Substitutions in a nanobody against a bacterial nucleotidyltransferase domain-containing protein

The nanobody covers an exposed β-strand near the C-terminus of its target, a bacterial nucleotidyltransferase domain-containing protein, along with the helices on either side. CDR2 lies between that strand and the N-terminal helix, while CDR1 and CDR3 reach toward the helix preceding the strand.

Target sequence: MVTKQQIKQLTMKIVRDFNPVRVILFGSYGYGEPDENSDVDLLVVLPSVENRIRKSSEIHRSVFSGFPLDVIVYSEQSLNERLKKEDFFLREIIQKGQLLYETPDA

Starting nanobody: QVQLVESGGGLVQAGDSLRLSCAASGRTFFLYRMGWFRQAPGKERERVASITGLEIRIDYADSVKGRFTISRDNAKRTLYLQMNTLKPEDTAVYYCAAIDNLKETYWGQGTQVTVSS

Structure prediction before any mutation:
Amino acid sequence: MVTKQQIKQLTMKIVRDFNPVRVILFGSYGYGEPDENSDVDLLVVLPSVENRIRKSSEIHRSVFSGFPLDVIVYSEQSLNERLKKEDFFLREIIQKGQLLYETPDA
Amino acid sequence: QVQLVESGGGLVQAGDSLRLSCAASGRTFFLYRMGWFRQAPGKERERVASITGLEIRIDYADSVKGRFTISRDNAKRTLYLQMNTLKPEDTAVYYCAAIDNLKETYWGQGTQVTVSS
């Protein structure tokens, strides 16, 4: 089982290296009951991003978590666009996810 | 919908300490960025301190840095503000706030802190 301290340290590294607008913990560690097979699920919101899949891969490579990790990346603009289109998955993350980090101007 | 109830305010002398508590009920406490705000008579409400989940981001107003400490206990669903070295200019109604991921803010009723010289 991944500990709260492990999630904290991972998040702090992402913040230092990628300067996100927000980081939100979702999935079983955020609002469910995690088990030994559960990923740590993070939504990382950046000021801008050209390719979300490539940025996610970049973040995965830059952090060595030592545990199962799933990182979903959005820019603030693209997140808002998806929420306006009533994306159920992202809406659940926003409504239920645990806010781990936000910039002062977010 | 989250409901917030502050306690711990009172009348103290300059230099004293107080600890404010904010008990939360309703929606899941750990979802929110939590904060303390204050409003003195004739002034606008201002942020004093804020804290995110896992205490990753903590911010203070310049006027309270080094004297005040914000903390949260998710198991007890309680937010704290430890106020040390109080000054008369800290006199205000102190409000607990919870900010959700859609930036909607939920407020407590406030607790009065009065610091006499």

All structures and outcomes here are computed, and none has been confirmed by experiment. Each candidate is made from the parent sequence, the best design so far. Substituted residues are the binder's, and the partners they touch are the target's.

1. Leu102Pro replaces a CDR3 leucine that rests against target Ile94. If it goes ahead, the parent sequence is predicted to remain by far the better binder. The candidate cannot be placed reliably on the target, perhaps because proline distorts the loop.

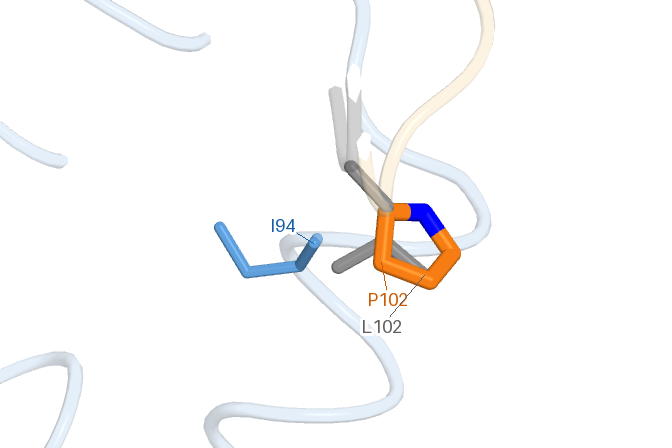
Leu102Pro overlaid on the parent's pose near Ile94, with the old side chain gray, the new one orange and target residues blue. The close-ups each come from a single predicted structure, whose polar contacts are dashed; the discussion ignores those that don't recur across predictions.

2. Phe30Leu shrinks a CDR1 side chain lying against target Gln98. Engineered into the parent sequence, it roughly preserves predicted binding and is not kept. Leucine only grazes Gln98, which suggests that the ring contributes little.

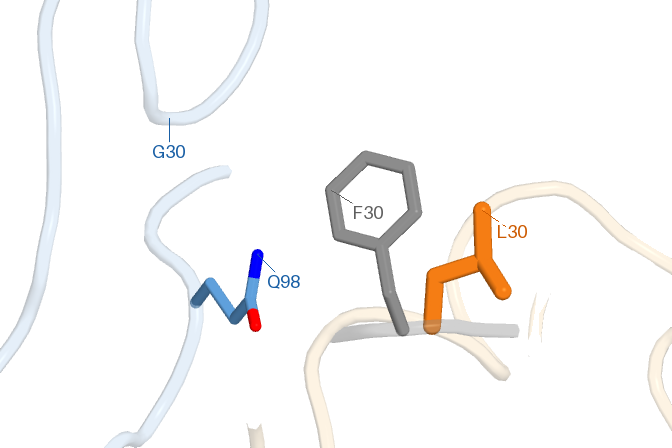
Phe30Leu with target Gly30 and Gln98.

3. Arg57Gln changes a CDR2 residue that touches target Tyr101 and Pro104. This candidate is predicted to outbind the parent sequence and replaces it. Glutamine keeps Tyr101 and hydrogen-bonds to the backbone of Glu102. That bond plausibly outweighs the contacts lost, including those of binder Leu54 with Lys8 and binder Ile56 with Tyr101.

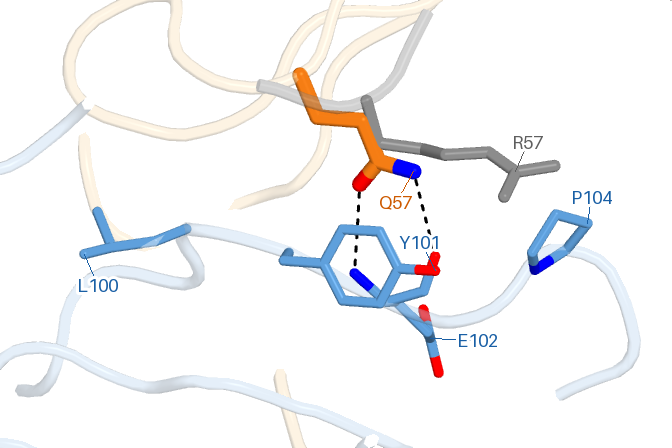
Arg57Gln with target Tyr101, Glu102 and Pro104.

4. Ile56Met alters the CDR2 residue seated among target Lys8, Thr11 and Leu100. Modelled binding holds about level, and isoleucine stays. Methionine also reaches Met12, but binder Phe30 leaves Gln98, so gain and loss may cancel.

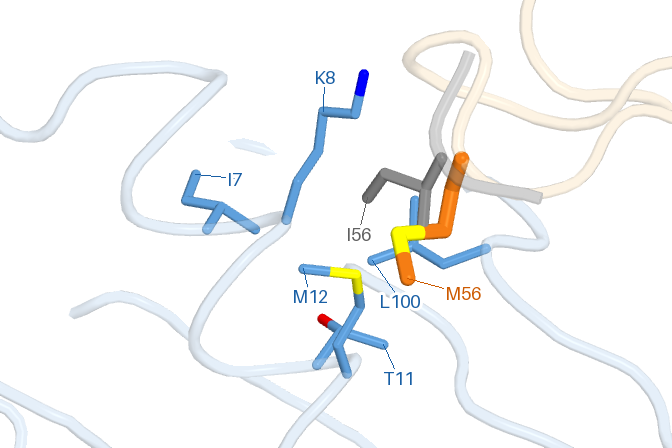
Ile56Met with target Lys8, Thr11, Met12 and Leu100.

5. Phe30Tyr and Leu54Phe come together. In the parent sequence, Phe30 touches target Tyr31 and Gln98, while Leu54 in CDR2 meets Lys4, Ile7 and Leu100. Following both substitutions, the nanobody is expected to bind less tightly, and neither is kept. Tyr30 retains only Gln98, and Phe54 trades Leu100 for Leu25 and Gln98. This candidate alone cannot apportion the loss.

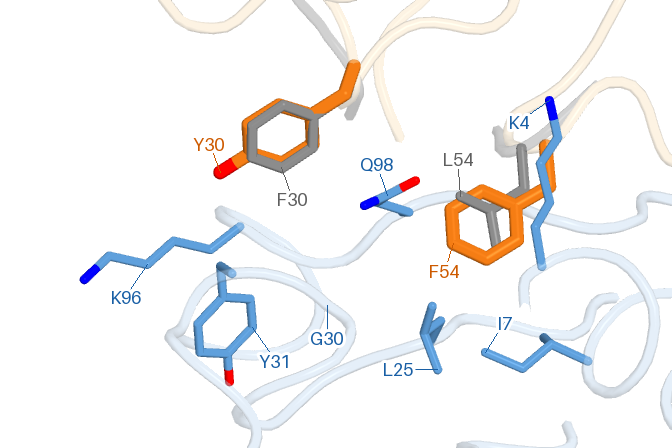
Phe30Tyr and Leu54Phe with target Lys4, Ile7, Leu25, Tyr31 and Gln98.

6. Ile56Val trims one carbon from the side chain against target Lys8, Thr11 and Leu100. Predicted binding is up on the parent sequence, and valine is carried forward. It keeps the same partners, and neighbouring binder Glu55 gains a backbone hydrogen bond to Lys8. The smaller residue may let the loop settle better against the helix.

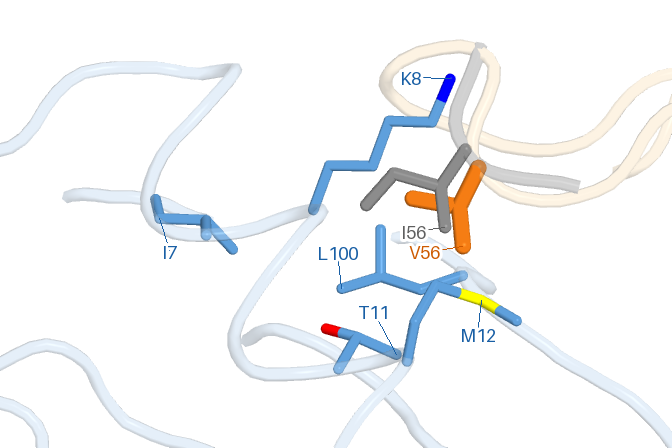
Ile56Val with target Lys8, Thr11 and Leu100.

7. Lys103Phe replaces a CDR3 lysine that forms a salt bridge with target Glu102. If it is made, the parent sequence is predicted to be much the stronger binder, so lysine stays. The ring leans on Arg22, but the salt bridge goes, as do backbone hydrogen bonds from binder Leu31 to Leu99 and binder Asn101 to Arg22. Nonpolar contact seems a poor exchange for these polar links.

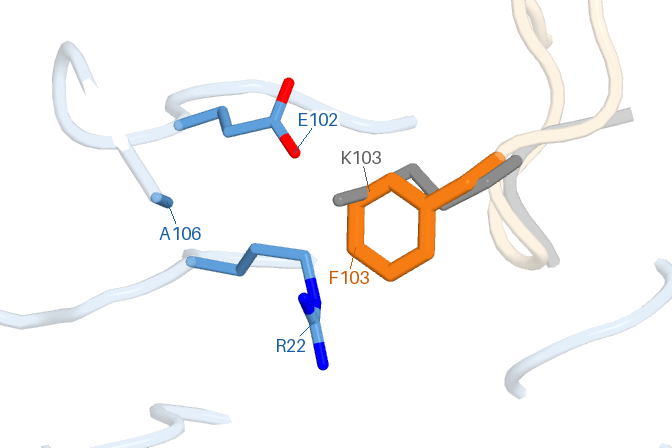
Lys103Phe with target Arg22, Glu102 and Ala106.

8. Gly53Glu adds a side chain where the CDR2 backbone hydrogen-bonds to the backbone of target Leu99. Built into the parent sequence, it greatly loosens predicted binding and is dropped. No dependable pose emerges; probably so close an approach to the strand leaves no room for glutamate.

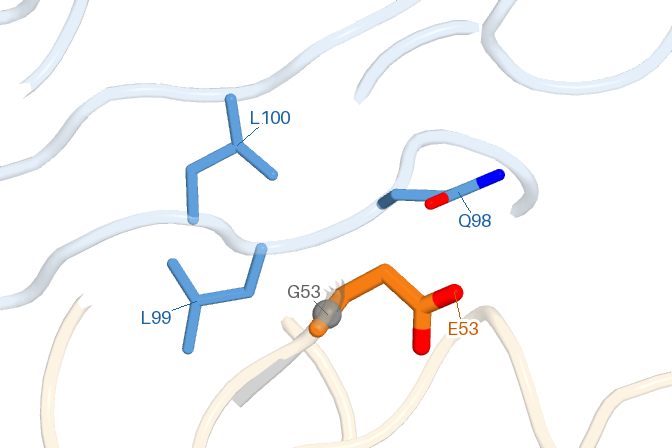
Gly53Glu with target Gln98, Leu99 and Leu100.

9. Leu54Phe, now alone, enlarges the residue touching target Lys4, Ile7 and Leu100. The candidate underperforms the parent sequence in the prediction and is set aside. The ring keeps Lys4 and Ile7 and reaches Leu25, but again loses Leu100. Leucine appears better shaped to bridge helix and strand.

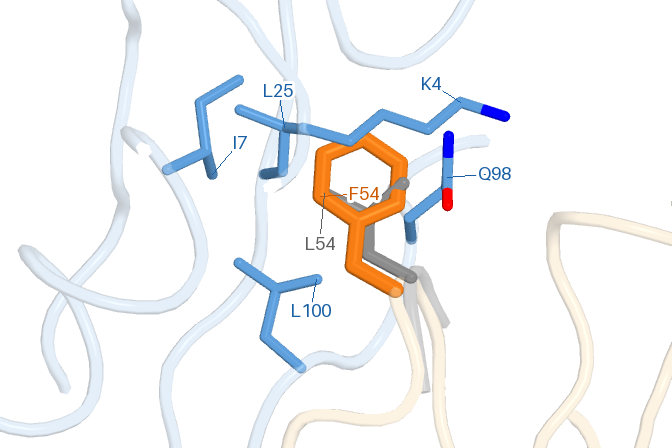
Leu54Phe with target Lys4, Ile7, Leu25 and Leu100.

10. Leu31Asn is paired with Lys103Arg. Leu31 in CDR1 lies along target Lys96, Gly97 and Gln98 and bonds backbone to backbone with Leu99, while Lys103 pairs with Glu102. Computed binding improves, and both substitutions enter the parent sequence. Asn31 keeps only Lys96 but adds a hydrogen bond to the Gln95 backbone. Arg103 forms salt bridges with both Glu76 and Glu102, despite the nearby positive charge of target Arg22. Either substitution, or both, could supply the gain.

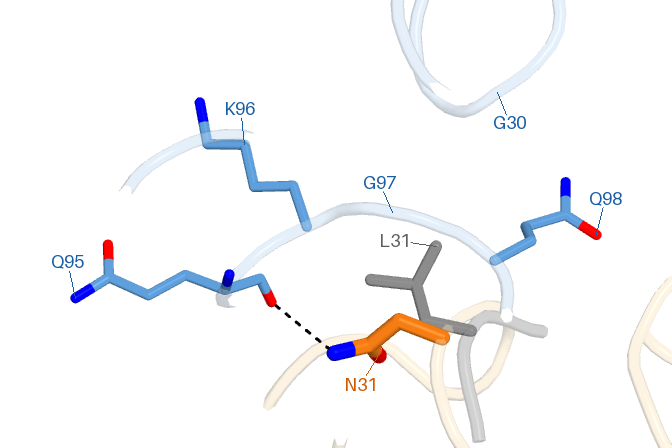
Leu31Asn with target Gln95, Lys96, Gly97 and Gln98.

11. Phe30Leu returns in this new background, where the ring still touches target Gln98. Following the substitution, the nanobody is predicted to bind more tightly, and leucine is adopted. It now sits properly against Gln98, and binder Leu54 gains Leu25. The intervening substitutions, perhaps the adjacent Asn31, may explain why a once neutral change now helps.

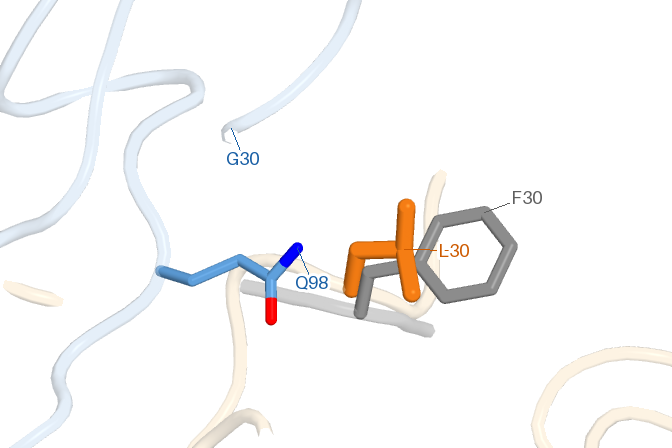
Phe30Leu with target Gly30 and Gln98.

12. Val56Gly removes a side chain that now contacts target Lys8, Thr11, Met12 and Leu100. Predicted binding is sharply down on the parent sequence, which stands. The candidate has no reliable placement, likely because glycine leaves this patch uncovered and makes the loop more flexible.

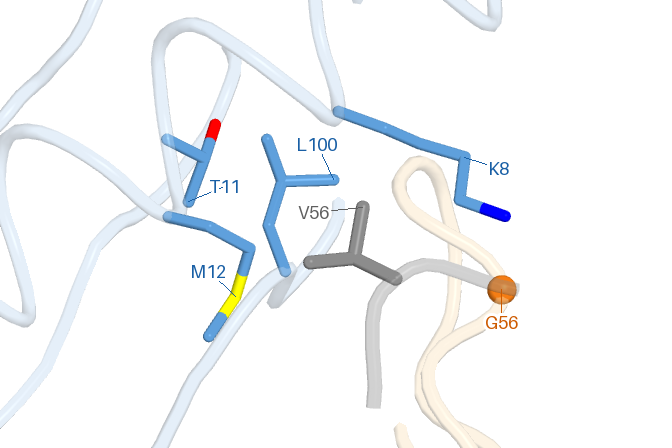
Val56Gly overlaid on the parent's pose, with target Lys8, Thr11, Met12 and Leu100.

13. Gln57Phe replaces the glutamine that touches target Tyr101 and bonds to the Glu102 backbone. If it goes ahead, the parent sequence is expected to be far superior, so glutamine stays. Phenylalanine meets Val15 and Tyr101, but its ring cannot make the hydrogen bond, a likely cause of the drop. Binder Thr52 also loses Leu99, and binder Val56 loses Met12.

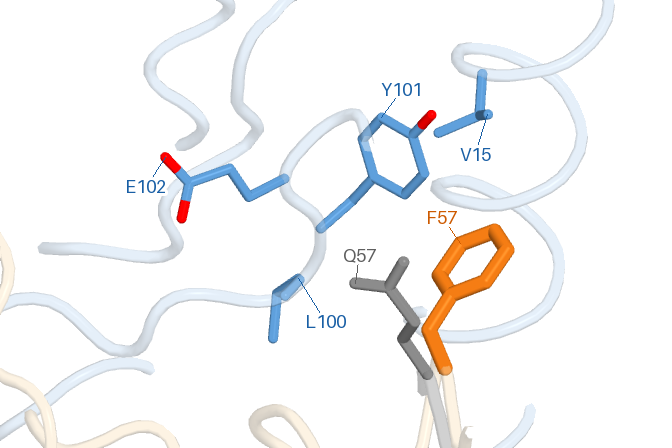
Gln57Phe with target Val15, Tyr101 and Glu102.

14. Leu54Glu changes the residue lying among target Lys4, Ile7, Leu25 and Leu100. Introduced into the parent sequence, it severely weakens modelled binding and is discarded. No trustworthy pose is found. Burying a carboxylate in this largely hydrophobic site probably costs more than Lys4 could repay.

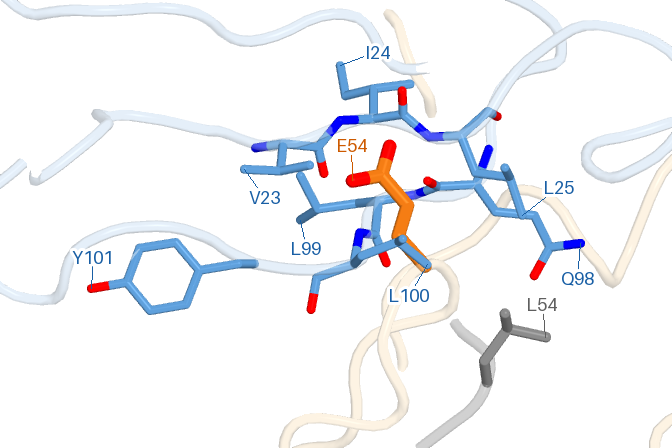
Leu54Glu overlaid on the parent's pose, with target Leu25, Gln98 and Leu100.

15. Gly53Ala adds a methyl group at the backbone pairing with target Leu99. This candidate is predicted to fall far short of the parent sequence, and glycine stays. The hydrogen bond survives and alanine touches Gln98, but binder Leu54 loses Leu25 and binder Val56 loses Met12. Even a methyl seems to shift the loop in its seat.

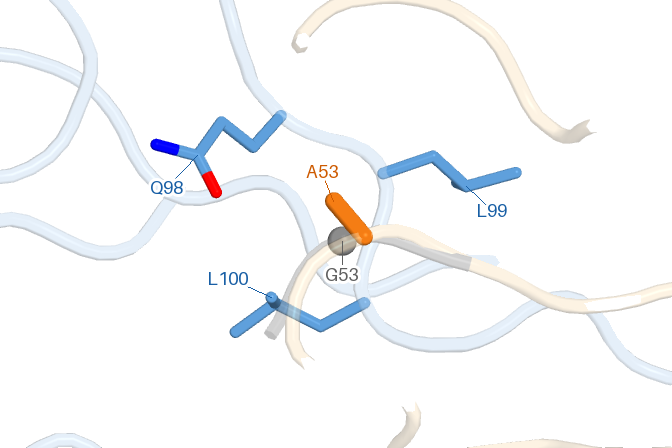
Gly53Ala with target Gln98, Leu99 and Leu100.

16. Asn101Phe replaces a CDR3 asparagine that rests on target Ile94, hydrogen-bonds to the backbones of Ile94 and Gly97, and bonds through its own backbone to Arg22. Predicted binding worsens greatly, and the parent sequence stands. Phenylalanine keeps the Arg22 bond and touches Arg22, Leu79, Leu83 and Ile94, while CDR1 contacts rearrange. The added packing apparently cannot replace the amide's hydrogen bonds.

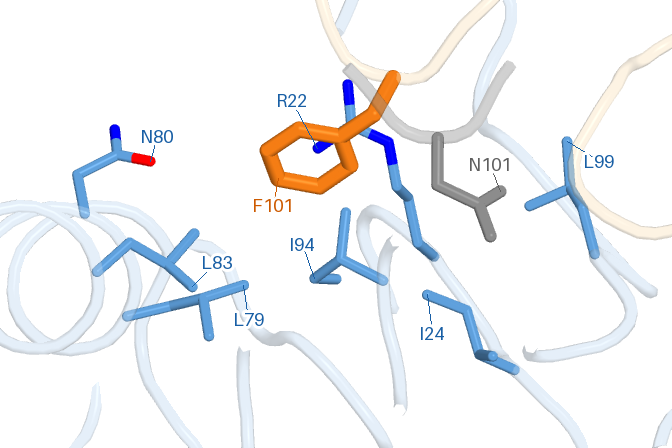
Asn101Phe with target Arg22, Leu79, Leu83 and Ile94.

17. Asn101Arg exchanges the same asparagine, with its links to target Arg22, Ile94 and Gly97, for a long cation. Following it, the nanobody is expected to bind far less tightly, so asparagine remains. Arginine forms a salt bridge with Glu76 and touches Glu102 and Ala106, but lies close to the positive Arg22. Losing the bonds to the Ile94 and Gly97 backbones is again a likely cost.

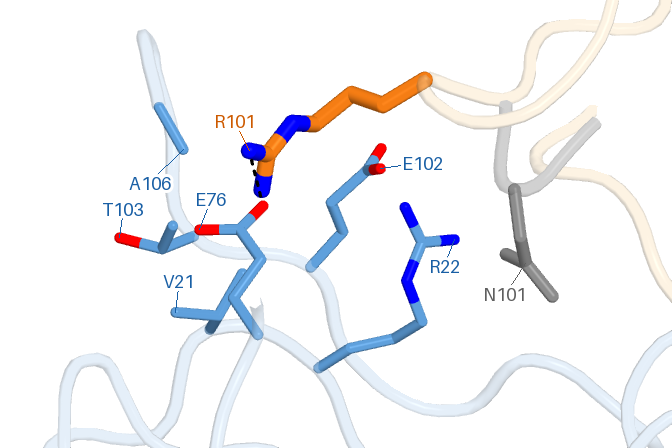
Asn101Arg, with the parent overlaid on the new pose, near target Arg22, Glu76, Glu102 and Ala106.

18. Asn31Ser comes with Gln57His. Asn31 touches target Lys96 and bonds to the Gln95 backbone, while Gln57 touches Tyr101 and bonds to the Glu102 backbone. Predicted binding is far below that of the parent sequence, and neither is kept. Serine and histidine retain the packing but lose both hydrogen bonds. Binder Glu55 also loses a salt bridge with Lys4, and binder Thr52 and Leu54 shed contacts. The missing bonds plausibly matter, though neither substitution can be singled out.

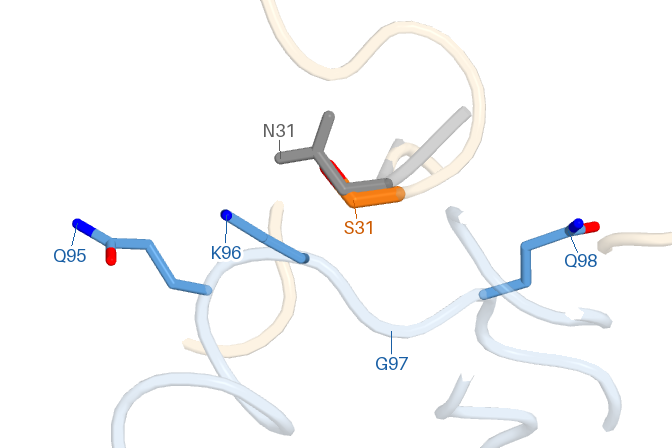
Asn31Ser with target Gln95, Lys96, Gly97 and Gln98.

The best design is candidate 11, which carries Phe30Leu, Leu31Asn, Ile56Val, Arg57Gln and Lys103Arg. It is predicted to bind far better than the starting nanobody, with a confidently modelled interface.

Final nanobody: QVQLVESGGGLVQAGDSLRLSCAASGRTFLNYRMGWFRQAPGKERERVASITGLEVQIDYADSVKGRFTISRDNAKRTLYLQMNTLKPEDTAVYYCAAIDNLRETYWGQGTQVTVSS

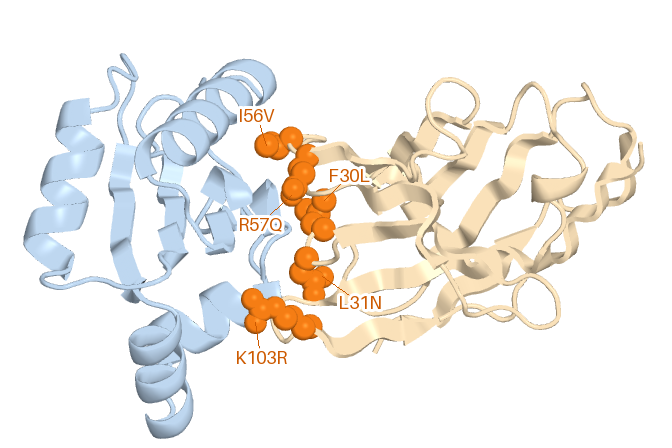
The final complex, with the target pale blue, the binder pale orange and side chains that differ from the start as orange spheres.

The predictions favor a binder whose CDR2 fits closely against the target strand at Leu99 and Leu100. That means glycine at binder position 53, leucine at 54 and valine at 56, where larger aliphatic residues do less well. They also favor amides that hydrogen-bond to the target backbone: binder Gln57, Asn101 and, less certainly, Asn31. Binder position 103 suits a positive charge facing target Glu102, with arginine also reaching Glu76, though its benefit is seen only alongside Asn31. Leucine is preferred at binder position 30 in the final background. Binder Arg33 and Thr52 engage the strand too, but are never varied.

The changes the predictions disfavor in the binder are a side chain at 53, an aromatic ring or an acid at 54, glycine at 56, arginine at 101 and proline at 102. Phenylalanine at 57, 101 or 103 also fares poorly, each time gaining packing while giving up a hydrogen bond or salt bridge.